# Substitutions in a helical minibinder against an Enterovirga response regulator

The binder covered a surface formed mainly by two target helices and a neighboring strand, where a patch of nonpolar side chains was bordered by charged residues. The target was a response regulator receiver domain-containing protein from Enterovirga, and the binder was a 75-residue design with three helices.

Target sequence: MARQLTVLLVASDGLTRQITANGLAMYGYEPILAKDGVEAMVALTGETRIDILVVDADLGGDIPGVEVAKAARLRNPRIDVIYTSRMPFRIPEGAKVKGAPSIRTPYQPQQIVGMISELRHRGGGSDDYARRVA

Starting binder sequence: NLEKRSRRAQYRALKNPEKAENFIALYGFLIELKIEEKELSGEEIEELFKRGKRVIKKAFELAEEVEEEEEEEEQ

This is the structural model for those sequences.
């Protein structure tokens, strides 16, 4: 039996956080919420392993969202990352961690769930088993 | 409710010395990456470290506040 995947959701807008977290929970994910970069960094170092990071790339302040993603990859190099942004095309490609797609805000929670499913299928899927096990 | 529980779990973890060390180390690596990527001036580096001290202090102060709030609610 596979364990429940944990999603760290980093978004400054409270309504967006609640609606998205409820959607994640409905699809069997365990959401952990953070309203800013400080809370996100604390969550990344906590007891619960974070499997997926969904982070607002428009997040500013002391720890911007793109930096949260870098910290996540330092902590867990295999973490899946999804950026959310009002203008995804404005996120410098060099500022993004590798293999991290973007979703345009406003979004529906189902878009996040679908993206997580796609990333987990590619990143940890049968291709890796076929090549690495041998 | 979910948000309040998430925040409390996050900050309560900082009272554990091992987790506190992990937080400080992770933030330190992030700072080093910034310095390497952006070729910051001496003044920019100094400001970055000042901000880092503020972030770390704020995180631990919030952890203290969450712990106190939980004790008051459980009376």
């Amino acid at each position: 039996m596979a364990r429940q995947l944990t999603v760290l959701l980093v978004a400054s807008d409270g309504l967006t956080r609640q609606i998205t977290a409820n959607g994640l929970a409905m699809y069997g994910y365990e959401p952990i919420l953070a309203k800013d970069g400080v809370e996100a960094m604390v969550a990344l170092t906590g007891e619960t392993r974070i499997d997926i990071l969904v982070v607002d790339a428009d997040l500013g302040g002391d720890i911007p969202g793109v930096e949260v993603a870098k910290a996540a990859r330092l902590r867990n190099p295999r973490i899946d990352v999804i950026y959310t942004s009002r203008m995804p095309f404005r996120i410098p490609e060099g500022a993004k961690v590798k293999g991290a797609p973007s979703i345009r805000t406003p979004y529906q929670p189902q878009q996040i769930v679908g993206m997580i499913s796609e990333l987990r299928h590619r990143g940890g899927g049968s291709d890796d088993y076929a090549r690495r096990v041998a | 409710n979910l948000e309040k529980r998430s925040r409390r779990a996050q900050y309560r973890a900082l009272k554990n010395p091992e987790k506190a060390e992990n937080f400080i180390a992770l933030y330190g690596f992030l700072i080093e990456l910034k310095i390497e990527e952006k070729e910051l001036s001496g003044e920019e580096i100094e400001e970055l470290f000042k901000r880092g001290k503020r972030v770390i202090k704020k995180a631990f102060e919030l952890a203290e506040e969450v712990e106190e709030e939980e004790e008051e609610e459980e009376q």

All structures and outcomes here came from a predictive model, so real binding may differ. Each round made one substitution in the current lead, initially the starting design, and was judged against that lead.

## Round 1: L to R at position 62

Binder L62, in helix 3, had no steady target contact. With arginine there, predicted binding was stronger, and the variant became the current lead. R62 formed a salt bridge with target D36, and binder K58 gained one with target D62. These pairs probably outweighed the nearby like charge of target K35 and some lost helix 1 packing.

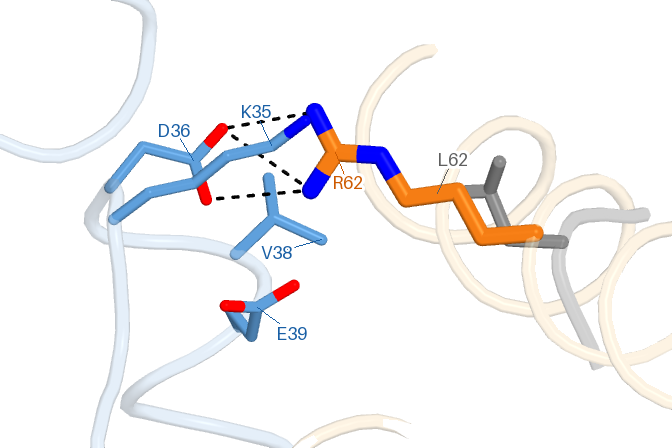
L to R at position 62 near target K35, D36 and E39, with the old side chain gray, the new one orange and target residues blue. Dashes in these pictures mark polar contacts in a single prediction; the description keeps to bonds found in a majority of the models.

## Round 2: A to M at position 13

Binder A13, in helix 1, only grazed target G46 and E47. Methionine scored level with the current lead and was not kept. It rested against G46, but binder N22 lost contact with target T45, perhaps canceling any gain.

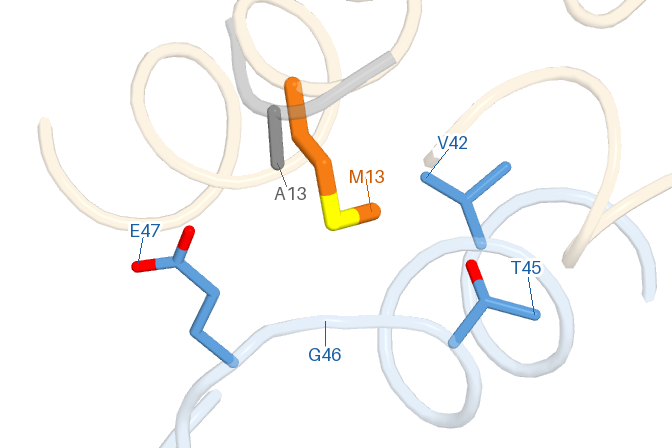
A to M at position 13, with target T45, G46 and E47.

## Round 3: A to I at position 59

Binder A59, in helix 3, made only faint contact with target V38 and V42. The isoleucine variant was less likely to bind, by the model, and was dropped. I59 packed against V38, while contacts shifted across all three binder helices, suggesting that the added bulk disturbed the fit.

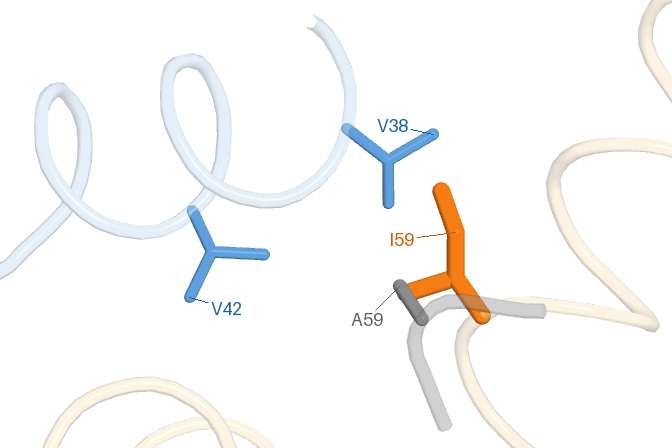
A to I at position 59, with target V38 and V42.

## Round 4: F to V at position 23

Binder F23, in helix 2, lay against target M41, V42 and T45. Valine scored far below the current lead and was discarded. The model could no longer place the binder with confidence, probably because valine was too small to cover this central nonpolar patch.

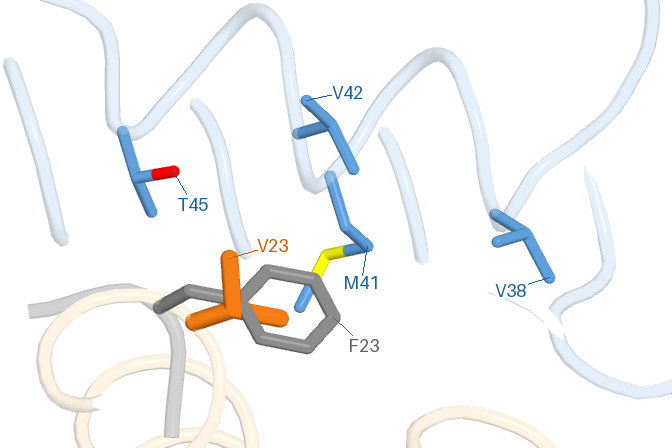
F to V at position 23, with target M41, V42 and T45.

## Round 5: Y to F at position 11

Binder Y11, in helix 1, packed against target E39 and V42 and hydrogen-bonded to E39. Predicted binding was weaker with phenylalanine, so tyrosine stayed. F11 retained both packing contacts but lacked the hydroxyl, making the lost hydrogen bond a likely cause.

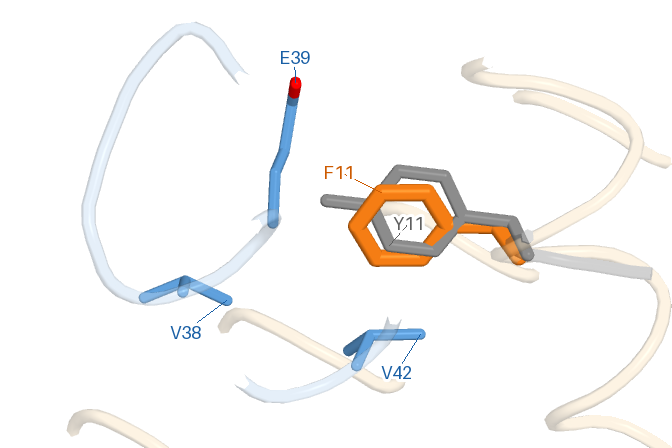
Y to F at position 11, with target E39 and V42.

## Round 6: L to F at position 30

Binder L30, in helix 2, touched target M41, E67, K70 and A71. Phenylalanine was expected to hurt and was rejected. The ring reached only E67 and A71, and binder L26 lost A71, suggesting that a flat aromatic group fitted less well than leucine.

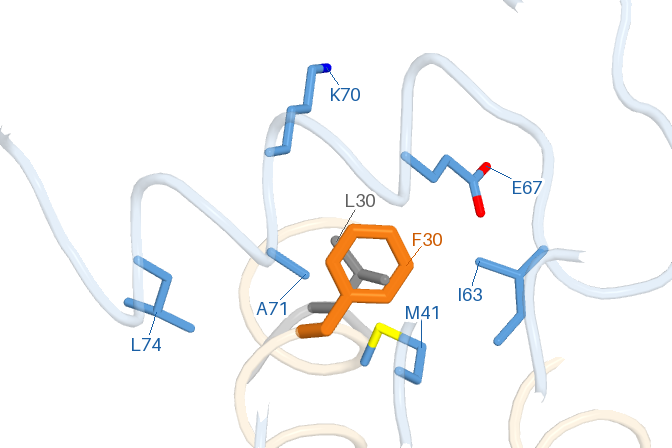
L to F at position 30, with target M41, E67, K70 and A71.

## Round 7: E to V at position 3

Binder E3, in helix 1, formed a salt bridge with target R17 and packed against target L33. The valine variant was far less likely to bind, by the model, and was set aside. V3 still touched L33 but could not pair with R17, which pointed to the salt bridge as an important anchor.

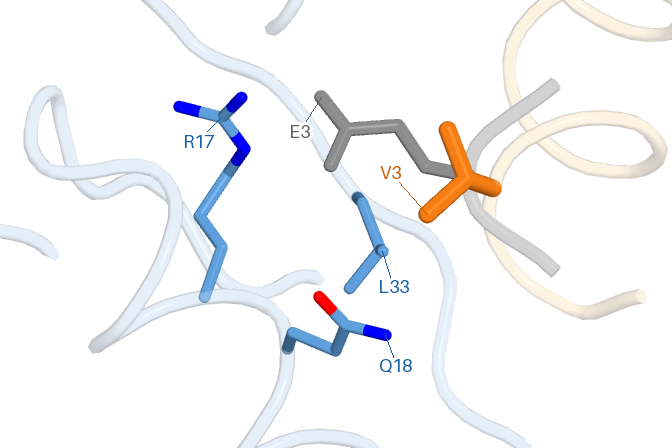
E to V at position 3, with target R17 and L33.

## Round 8: L to I at position 2

Binder L2, near the start of helix 1, rested on target L33. Predicted binding was essentially unchanged with isoleucine, and the current lead stood. I2 also reached target A21 and P31, but extra packing at this edge apparently counted for little.

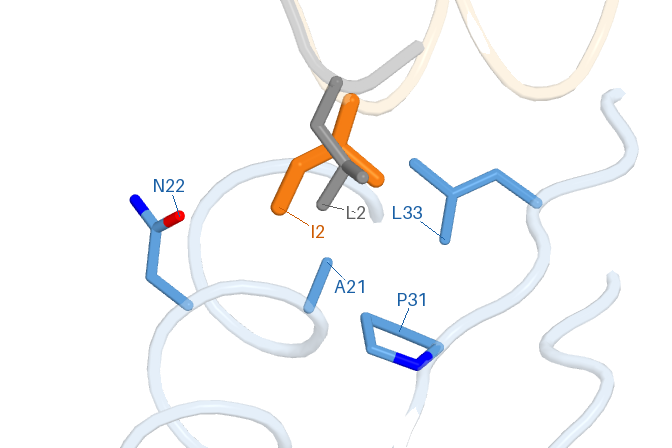
L to I at position 2, with target A21, P31 and L33.

## Round 9: L to Y at position 26

Binder L26, in helix 2, packed against target M41, T45 and A71. Tyrosine scored about the same and was not adopted. It kept those contacts, reached target R75 and hydrogen-bonded to the A71 backbone. Losses in packing by binder N22, Y27 and L30 may have offset these gains.

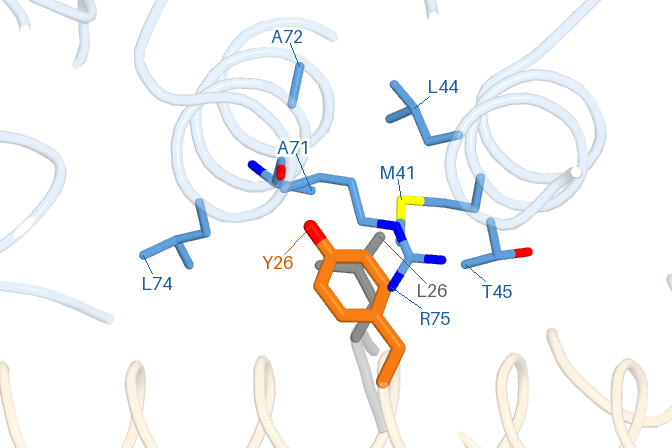
L to Y at position 26, with target M41, T45, A71 and R75.

## Round 10: E to R at position 64

Binder E64, in helix 3, made no stable contact with the target. The arginine variant scored above the current lead and replaced it. R64 had no lasting target contact either, so the contacts did not explain the gain.

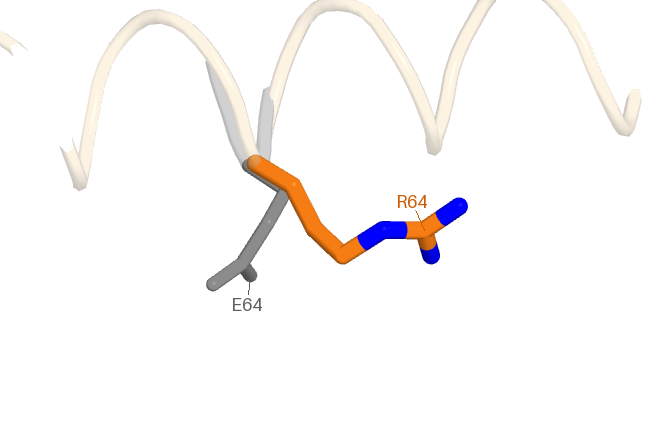
E to R at position 64, with no target residue close enough to draw.

## Round 11: Y to L at position 11

Binder Y11 lay against target E39 and V42. Leucine was expected to hurt binding and was not retained. L11 touched only E39, and binder Q10 lost its hydrogen bond to the backbone of target L33. Leucine probably lacked both the reach and the polar tip of tyrosine.

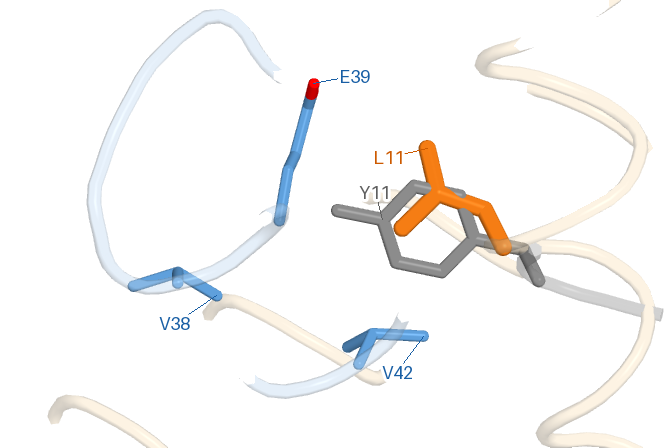
Y to L at position 11, with target E39 and V42.

## Round 12: A to V at position 59

Binder A59 sat just at the edge of contact with target V38 and V42. Valine weakened predicted binding, and alanine remained. V59 packed against V42, but binder S6 and Q10 lost their hydrogen bonds to the backbone of target L33. Like isoleucine, valine seemed to crowd this site.

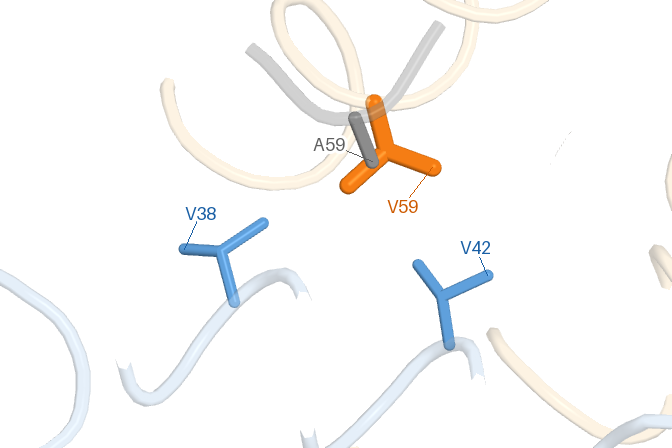
A to V at position 59, with target V38 and V42.

## Round 13: L to V at position 26

Binder L26 bridged target M41, T45 and A71. Predicted binding was much weaker with valine, which was discarded. V26 touched target T45 and R75 but lost M41 and A71. Since tyrosine had been tolerated, the position appeared to need enough length to span both target helices.

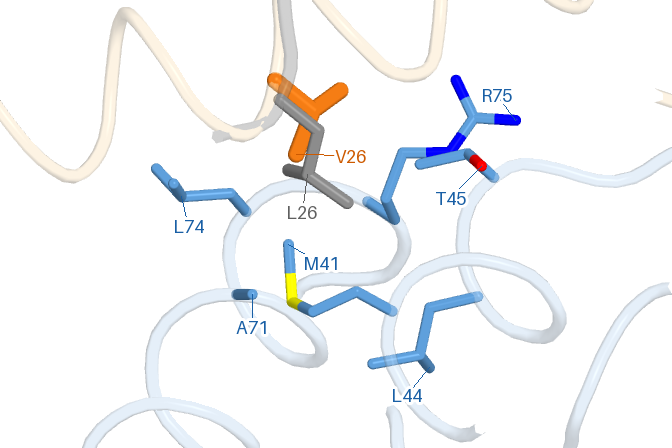
L to V at position 26, with target M41, T45, A71 and R75.

## Round 14: Q to I at position 10

Binder Q10, in helix 1, packed against target I32 and A43 and hydrogen-bonded to the backbone of target L33. The isoleucine variant was more likely to bind, by the model, and became the current lead. I10 gave up the hydrogen bond but added target V42, and binder S6 gained contact with I32. A nonpolar side chain probably suited this hydrophobic pocket better.

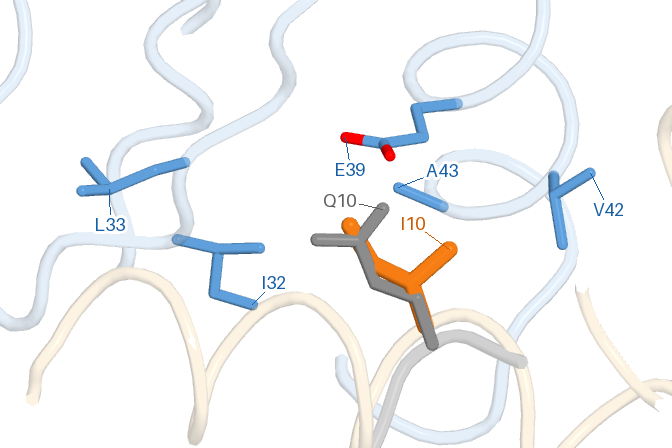
Q to I at position 10, with target I32, L33, V42 and A43.

## Round 15: A to E at position 25

Binder A25, in helix 2, had no steady partner on the target. Glutamate was expected neither to help nor to hurt, and was not carried forward. E25 found no partner either, consistent with a position outside the interface.

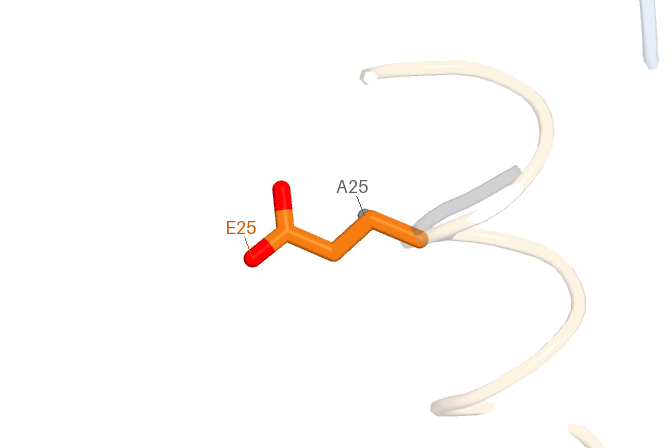
A to E at position 25, with no target residue within drawing range.

## Round 16: K to L at position 58

Binder K58, in helix 3, formed a salt bridge with target D62. Leucine scored on a par with the current lead, so lysine stayed. L58 lost the bridge and only brushed target V38, suggesting that this charge pair was dispensable.

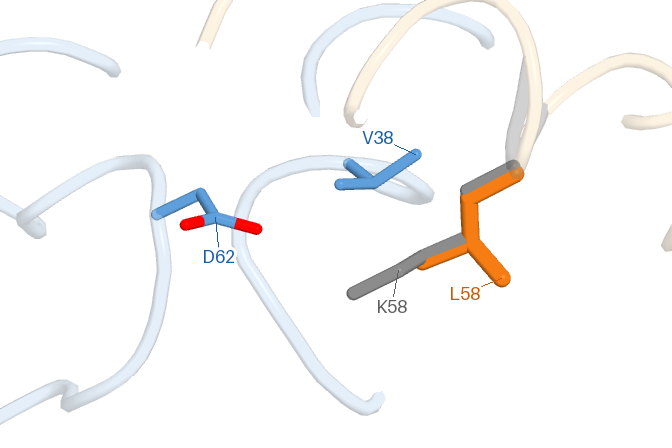
K to L at position 58, with target V38 and D62.

## Round 17: Y to R at position 11

Binder Y11 covered target E39 and V42. Arginine scored far below the current lead and was rejected. Despite the nearby acidic E39, R11 held no steady target contact, and binder I10 lost target I32 and A43. A flexible charged chain apparently could not replace the packing of the ring.

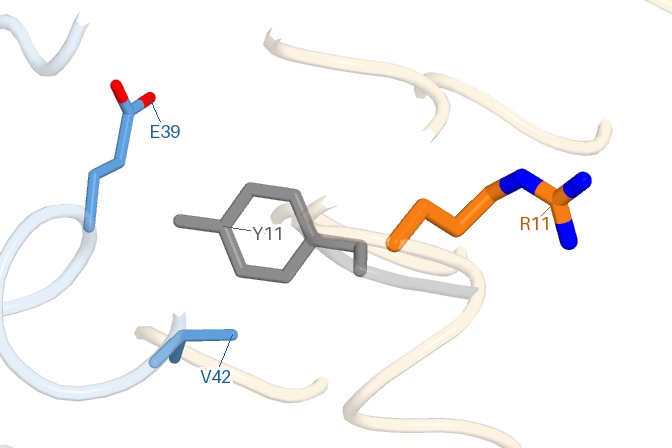
Y to R at position 11, with target E39 and V42.

## Round 18: K to L at position 34

Binder K34, in helix 2, packed against target E67 and formed a salt bridge with it. Leucine was expected to help, and this variant became the current lead. L34 kept the packing without the charge pair, while binder L26 gained target L44 and binder L33 gained target K70. Helix 2 may have seated more closely.

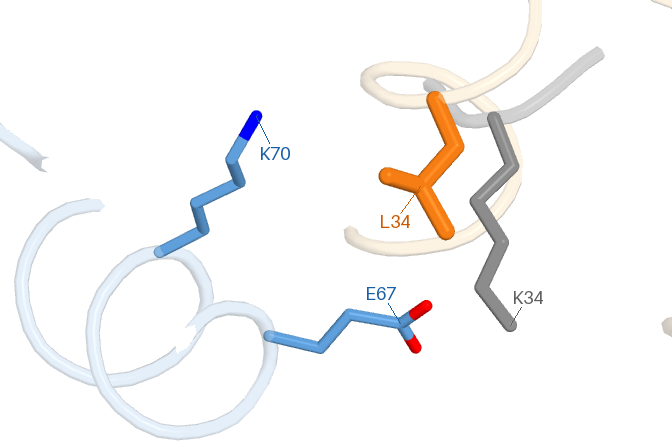
K to L at position 34, with target E67 and K70.

## Round 19: L to Y at position 34

Binder L34 rested against target E67. With tyrosine, the design was less likely to bind, by the model, so leucine was retained. Y34 scarcely reached E67, and the contacts gained in round 18 disappeared, suggesting that the larger ring undid the closer fit.

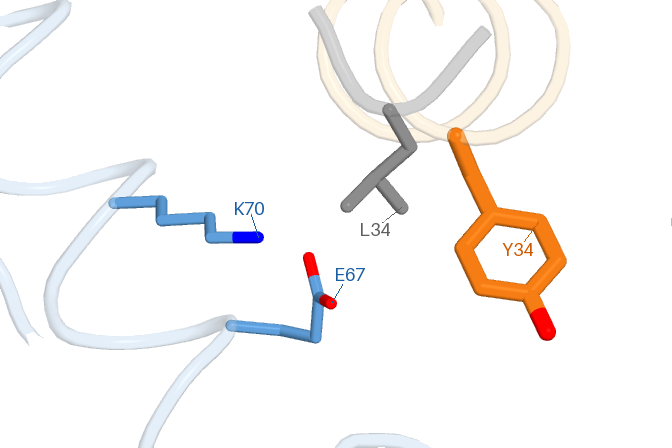
L to Y at position 34, with target E67 and K70.

## The resulting design

The best design came from round 18 and carried Q to I at position 10, K to L at position 34, L to R at position 62 and E to R at position 64. It scored far above the starting design, with a confidently predicted interface.

Final binder sequence: NLEKRSRRAIYRALKNPEKAENFIALYGFLIELLIEEKELSGEEIEELFKRGKRVIKKAFERAREVEEEEEEEEQ

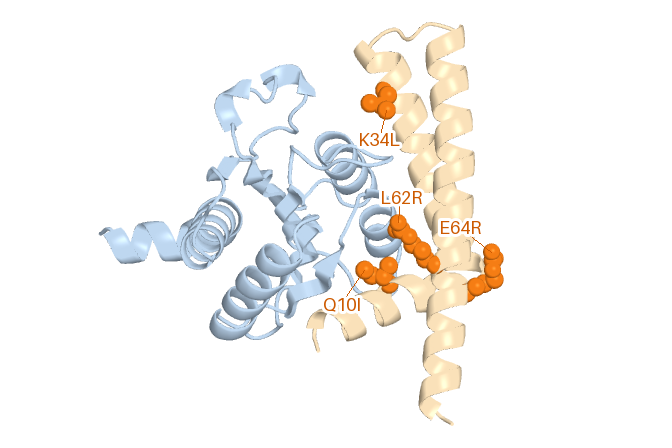
The whole final complex, with the target pale blue, the binder pale orange and the side chains that differ from the start as orange spheres.

## What the predictions favor

The predictions favored nonpolar binder side chains over the center of the site: isoleucine at 10 against target I32, V42 and A43, phenylalanine at 23 over target M41 and V42, and leucine or tyrosine at 26 spanning target M41, T45 and A71. Leucine suited binder positions 30 and 34, beside target E67.

Around this core, the model preferred binder E3 paired with target R17, binder Y11 on target E39, and binder R62 paired with target D36. Binder R64 was also favored, for no evident structural reason. The substitutions tried at binder positions 2, 13, 25 and 58 made little difference.

The predictions argued against shrinking binder positions 23 or 26 to valine, removing the acidic group at 3, replacing Y11, placing aromatic rings at 30 or 34, and enlarging A59.